Mutating a nanobody against a Streptomyces PknH-like extracellular domain-containing protein

Target: MNVRKAAVAIGASLALLSGCGGGTGEAPSLDAKQTVATLPDAKSVPGWEVSLEPVAYSLKKALSMGVGRCYGEAPDSCARVRFLGVSAFHQQGKPDLSFIVQTYKDSATAKSAYRAVWKGWKGRVPSSRPVNVGEVGEQRDAVAGLSASMAKDSKGTLVQVRVGSVIMLSMAESVPRIEMADSFLTKFATVFAQRADQVQEGKTPTAGLRGV

Starting nanobody: QVQLQESGGGLVQAGGSLRLSCTTSGFTLSRLLASWFRQAPGEEREFVGAISASGGSTYYADSVKGRFTISRDNAKNTFYLQMNSLKTEDTAVYYCAARKATILGDYLAGVGAYWGQGTQVTVSS

The target site combines a loop around Gly66–Arg69 with a hydrophobic surface including Val86, Ile100 and Trp121. The binder's CDR3 loop meets both. Numbering is sequential along each chain. Every structure, gain and loss below is computed rather than measured. Each variant is compared with the parent, the best design so far.

1. Problem: With Asp106→Gln and Tyr107→Asp, is predicted binding stronger or weaker? Solution: Far weaker. The parent's Tyr107 lies against target Val67, Leu84, Val86, Ile100 and Trp121, while its Asp106 makes a backbone hydrogen bond to target Arg69. The variant cannot be placed reliably, but a carboxylate probably suits that greasy surface poorly.

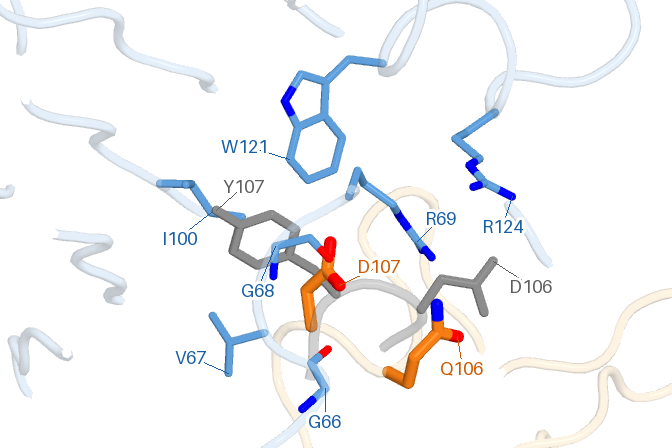
Tyr107→Asp and Asp106→Gln near target Arg69, Ile100 and Trp121, with old side chains gray, new ones orange and target residues blue. Dashes in these pictures mark polar contacts in a single prediction; only those that persist from model to model count as bonds in the text.

2. Problem: What happens to predicted affinity with Ser54→Leu, Thr102→Tyr, Tyr107→Trp and Gly110→Ile? Solution: It falls sharply. No dependable structure emerges. All four residues grow, so crowding is plausible, particularly where binder Tyr107 and Gly110 hydrogen-bond to the backbone of target Gly68 and Met65.

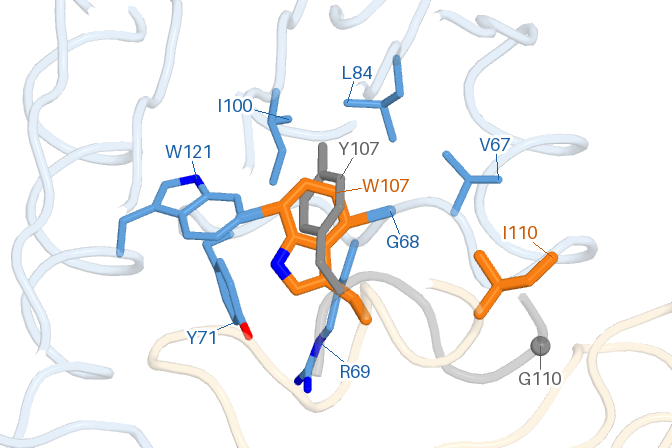
Tyr107→Trp and Gly110→Ile near target Val67, Gly68 and Trp121.

3. Problem: Do Ser54→Phe and Thr102→His make the modelled complex more or less stable? Solution: Less stable. Binder position 54 trades a glancing contact with target Met150 for packing against Ser149. Position 102 brushes target Ser51 and Ser98 instead of Ala148 and Glu173. These contacts do not clearly explain the loss.

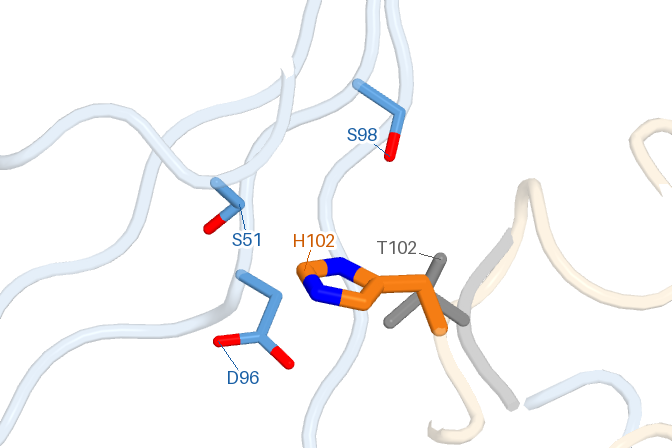
Thr102→His near target Ser51, Asp96 and Ser98, with the parent laid onto the new pose.

4. Problem: What would you anticipate for binding from Tyr107→Ser and Leu108→Asp? Solution: A large predicted decline. Both original side chains cover target Val67 and Val86. The variant's placement is uncertain, but small polar replacements presumably give up that hydrophobic burial.

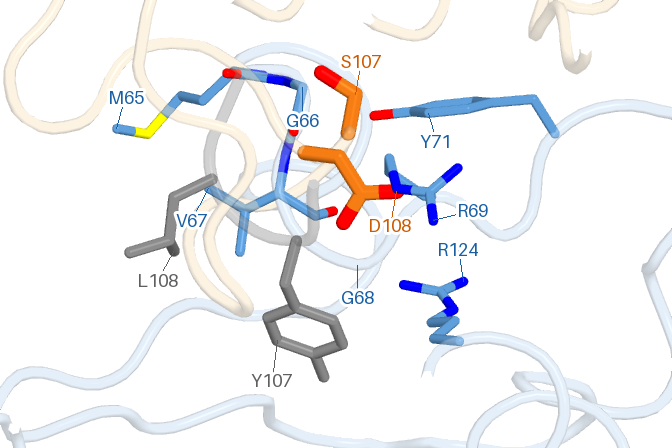
Tyr107→Ser and Leu108→Asp, laid onto the parent's pose, near target Gly66, Val67 and Arg69.

5. Problem: Is computed affinity lower or higher after Ala101→Ser and Ile103→Leu? Solution: Higher, and this variant becomes the parent. Binder Leu103 keeps the contact with target Trp121 and the backbone hydrogen bond to Glu173, leaves Gly156, and adds Arg124, Val125, Ala148 and Met171. Position 101 makes no lasting contact either way. Leucine's different branching may fit better, although neither mutation is tested alone.

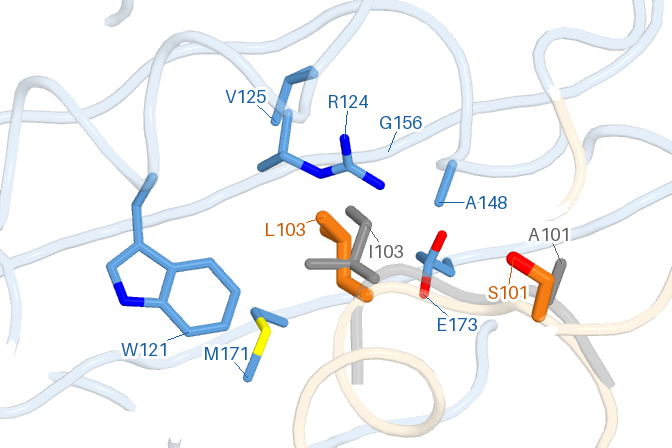
Ile103→Leu and Ala101→Ser near target Trp121, Val125, Met171 and Glu173.

6. Problem: Is the binder predicted to be worse after Ser52→Leu, Ser54→Ala, Leu104→Ala and Val111→Leu? Solution: No, better; all four carry forward. Binder Ala104 meets target Met171 in place of Val86, Ser98 and Ile100. Binder Leu111 rests against target Leu52 and Tyr57, where valine made only light contacts. The binder's own Leu52 grazes target Arg124, and position 54 stays against target Met150. Binder Tyr107 gains hydrogen bonds to target Arg69 and Arg124, so less bulk at 104 may let CDR3 resettle.

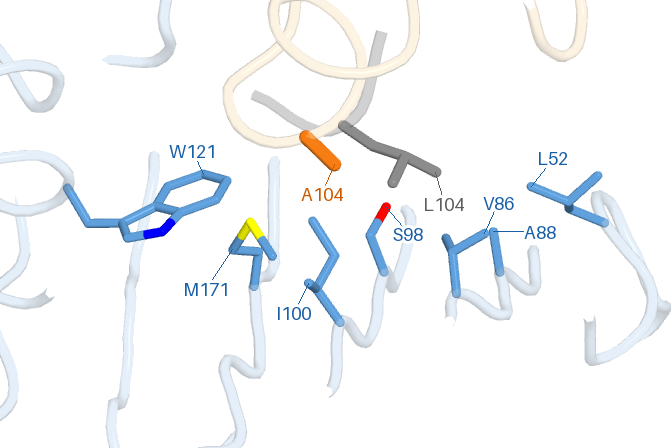
Leu104→Ala near target Val86, Ser98, Ile100 and Met171.

7. Problem: Stronger or weaker: which describes predicted binding with Leu52→Phe, Ala54→Val, Thr102→Ile and Leu108→Ile? Solution: Weaker. Binder Phe52 reaches target Ala148 and Ser149, and binder Ile108 gains a backbone hydrogen bond to target Gly66. However, positions 54 and 108 lose target Met150 and Val67, and 102 disengages. The pose shifts, breaking the salt bridge between binder Glu44 and target Lys61. These losses may outweigh the gains.

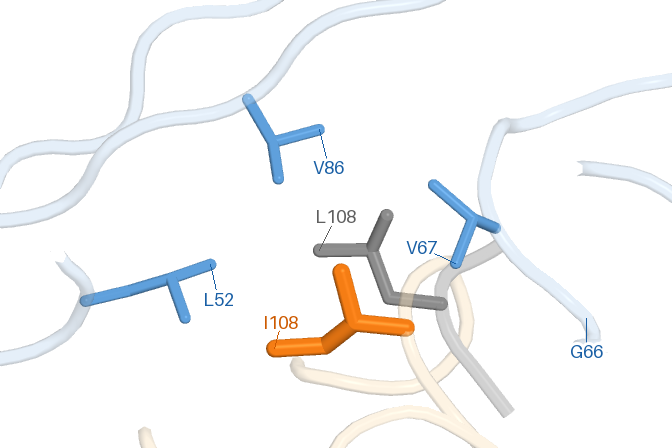
Leu108→Ile near target Gly66, Val67 and Val86.

8. Problem: How does computed affinity respond to Arg31→Ser and Ala53→Gly? Solution: It rises, and both mutations join the parent. Binder Arg31 only skims target Ser149 and Val175, and neither new residue makes steady contact. Binder Tyr107 even loses its hydrogen bond to target Arg124, so the contacts leave this gain unexplained.

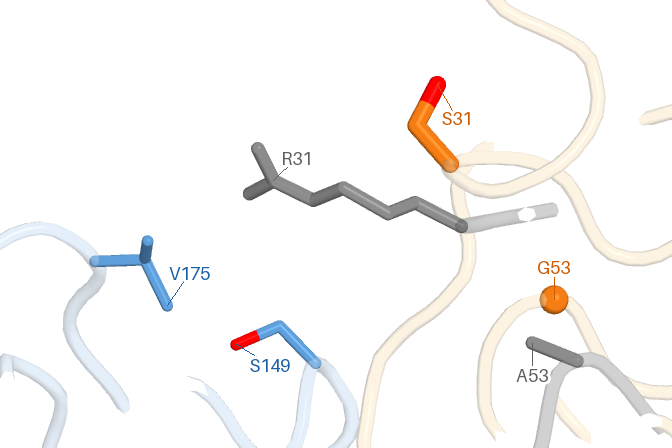
Arg31→Ser and Ala53→Gly, with target Ser149 and Val175.

9. Problem: Is the modelled complex more or less stable with Ser101→Pro, Tyr107→Phe, Leu108→Phe and Gly110→Arg? Solution: Much less stable. Binder Phe107 leaves target Arg69 and Arg124 for Leu84, Ile100 and Trp121, losing the backbone hydrogen bond to Gly68. Binder Phe108 and Arg110 broaden their contacts, apparently without compensating, while Pro101 remains peripheral.

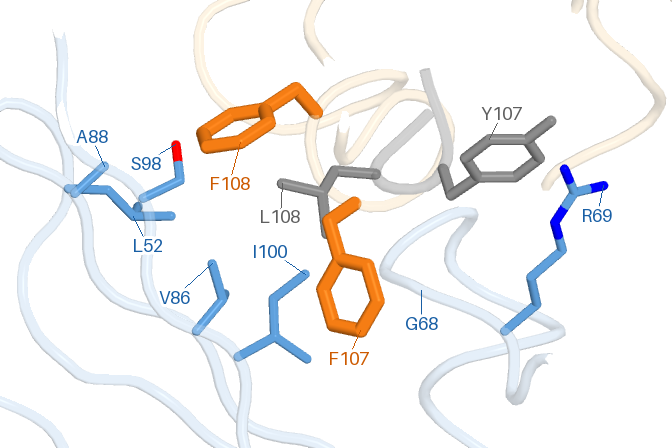
Tyr107→Phe and Leu108→Phe near target Gly68, Arg69, Val86 and Ile100.

10. Problem: What binding outcome would you expect from Ala54→Ile and Tyr107→Gln? Solution: A steep predicted decline. Binder Ile54 keeps target Ser149 and Met150. Binder Gln107 retains the bond to target Gly68 and adds one to Arg69's backbone, but exchanges Arg124 for Trp121. Hydrogen bonding alone seems a poor substitute for tyrosine's ring.

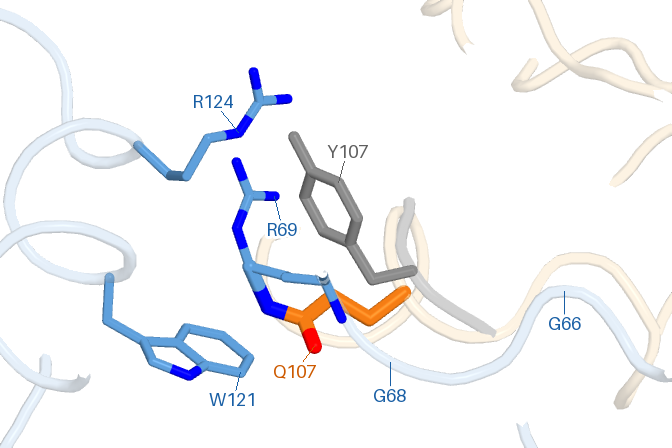
Tyr107→Gln near target Gly68, Arg69, Trp121 and Arg124.

11. Problem: Do Tyr107→Phe and Leu108→Val leave predicted affinity lower or higher? Solution: Far lower. Binder Val108 keeps target Val86 and adds target Leu52. Binder Phe107 preserves the bond to target Gly68, yet again swaps both arginines for hydrophobic neighbours. Tyrosine's hydroxyl may help hold the ring in the more polar setting.

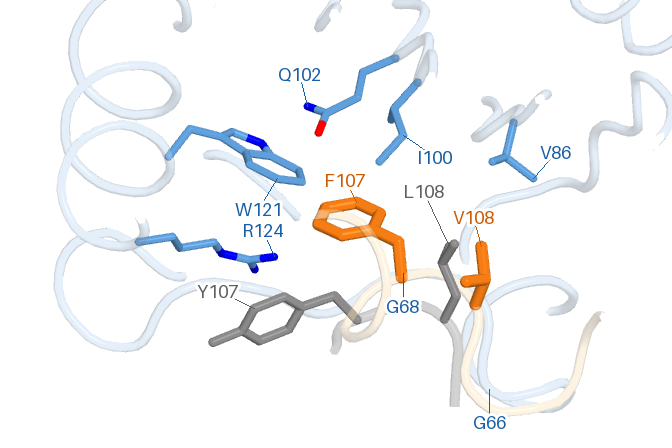
Tyr107→Phe and Leu108→Val near target Gly68, Val86, Ile100 and Trp121.

12. Problem: With Ser101→Phe and Tyr107→Phe, is the variant expected to bind worse than the parent? Solution: Yes, far worse. Binder Phe101 firms up a light contact with target Ala148, but binder Ala54 loses target Ser149 and Met150. Position 107 gives up target Gly68, Arg69 and Arg124. Either disturbance could contribute.

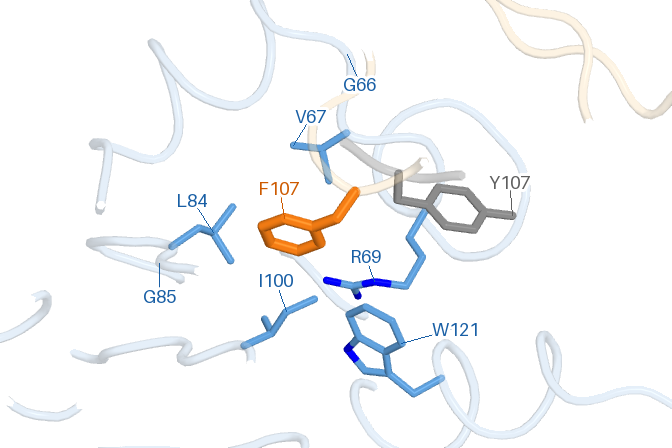
Tyr107→Phe near target Arg69, Leu84, Ile100 and Trp121.

13. Problem: Pick the word for predicted binding after Thr102→Arg and Tyr107→Gln: stronger or weaker? Solution: Weaker, by a wide margin. Binder position 102 exchanges contact with target Glu173 for a salt bridge to Asp96. The pose shifts, and binder Gln107 and Leu103 both lose target Arg124. The new charge pair apparently cannot offset this rearrangement.

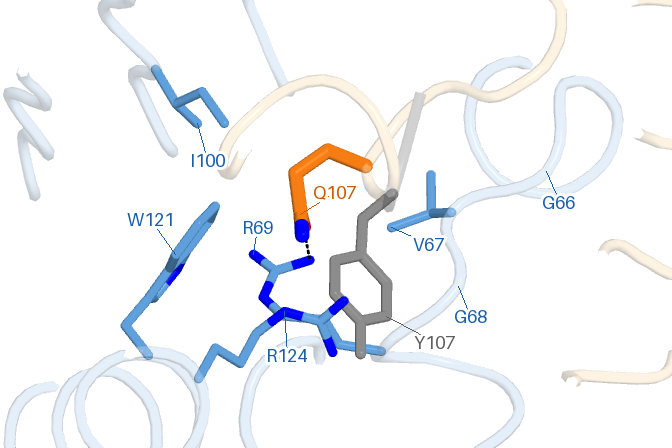
Tyr107→Gln near target Arg69, Ile100, Trp121 and Arg124.

14. Problem: What becomes of computed affinity with Leu29→Phe, Gly55→Ser, Leu103→Ile and Tyr107→Phe? Solution: It drops steeply. Binder Phe29 makes no steady contact, and Ser55 just reaches target Met150. Binder Ile103 and Phe107 both leave target Arg124 and meet Trp121, while binder Asp106 loses its salt bridge to that arginine. Releasing it plausibly contributes.

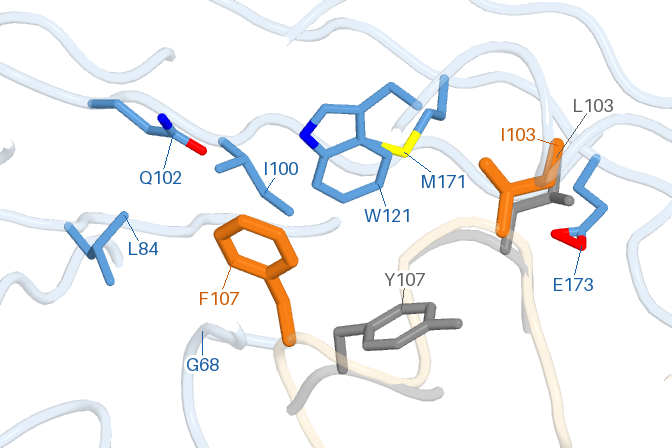
Leu103→Ile and Tyr107→Phe near target Ile100, Trp121, Met171 and Glu173.

15. Problem: What would you predict for binding with Thr102→Asp, Ala104→Tyr, Leu108→Ile and Ala109→Ser? Solution: A large computed decline. Without a trustworthy structure, explanations are tentative: binder Asp102 might repel target Glu173, which threonine contacts, and binder Tyr104 might crowd target Met171.

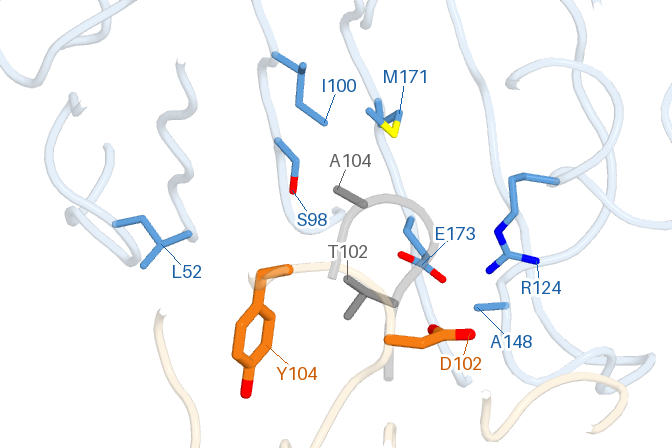
Ala104→Tyr and Thr102→Asp, laid onto the parent's pose, near target Met171 and Glu173.

The best design is variant 8, predicted to bind far better than the start, with a confidently modelled interface. It carries Arg31→Ser, Ser52→Leu, Ala53→Gly, Ser54→Ala, Ala101→Ser, Ile103→Leu, Leu104→Ala and Val111→Leu.

Final sequence: QVQLQESGGGLVQAGGSLRLSCTTSGFTLSSLLASWFRQAPGEEREFVGAILGAGGSTYYADSVKGRFTISRDNAKNTFYLQMNSLKTEDTAVYYCAARKSTLAGDYLAGLGAYWGQGTQVTVSS

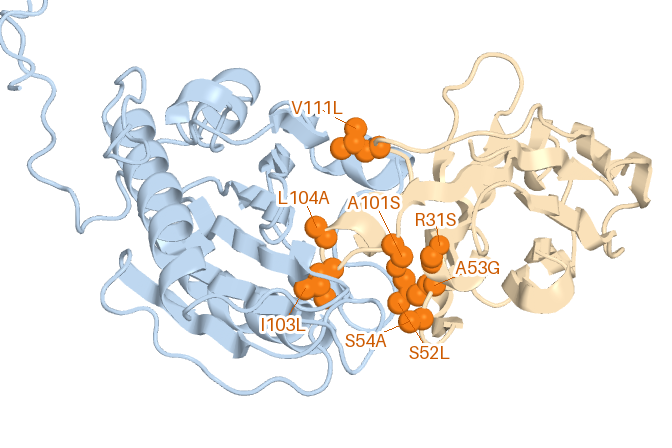
The final complex, with the target pale blue, the binder pale orange and side chains that differ from the start as orange spheres.

The predictions favor a CDR3 with leucines at 103, 108 and 111, covering target Val125, Val86 and Leu52 respectively, and a small alanine at 104 beside target Met171. They favor Asp106 paired with target Arg124, and Tyr107 against target Arg69 and Arg124. The backbones of binder Tyr107, Ala109 and Gly110 hydrogen-bond to target Gly68, Gly66 and Met65. Outside CDR3, binder Ala54 meets target Met150, and binder Glu44 pairs with target Lys61.

They argue most consistently against replacing binder Tyr107, even with another aromatic residue, and also against bulk at 54 or 110 and larger or charged residues in place of Thr102. Because every variant combines mutations, these preferences for individual positions remain inferences.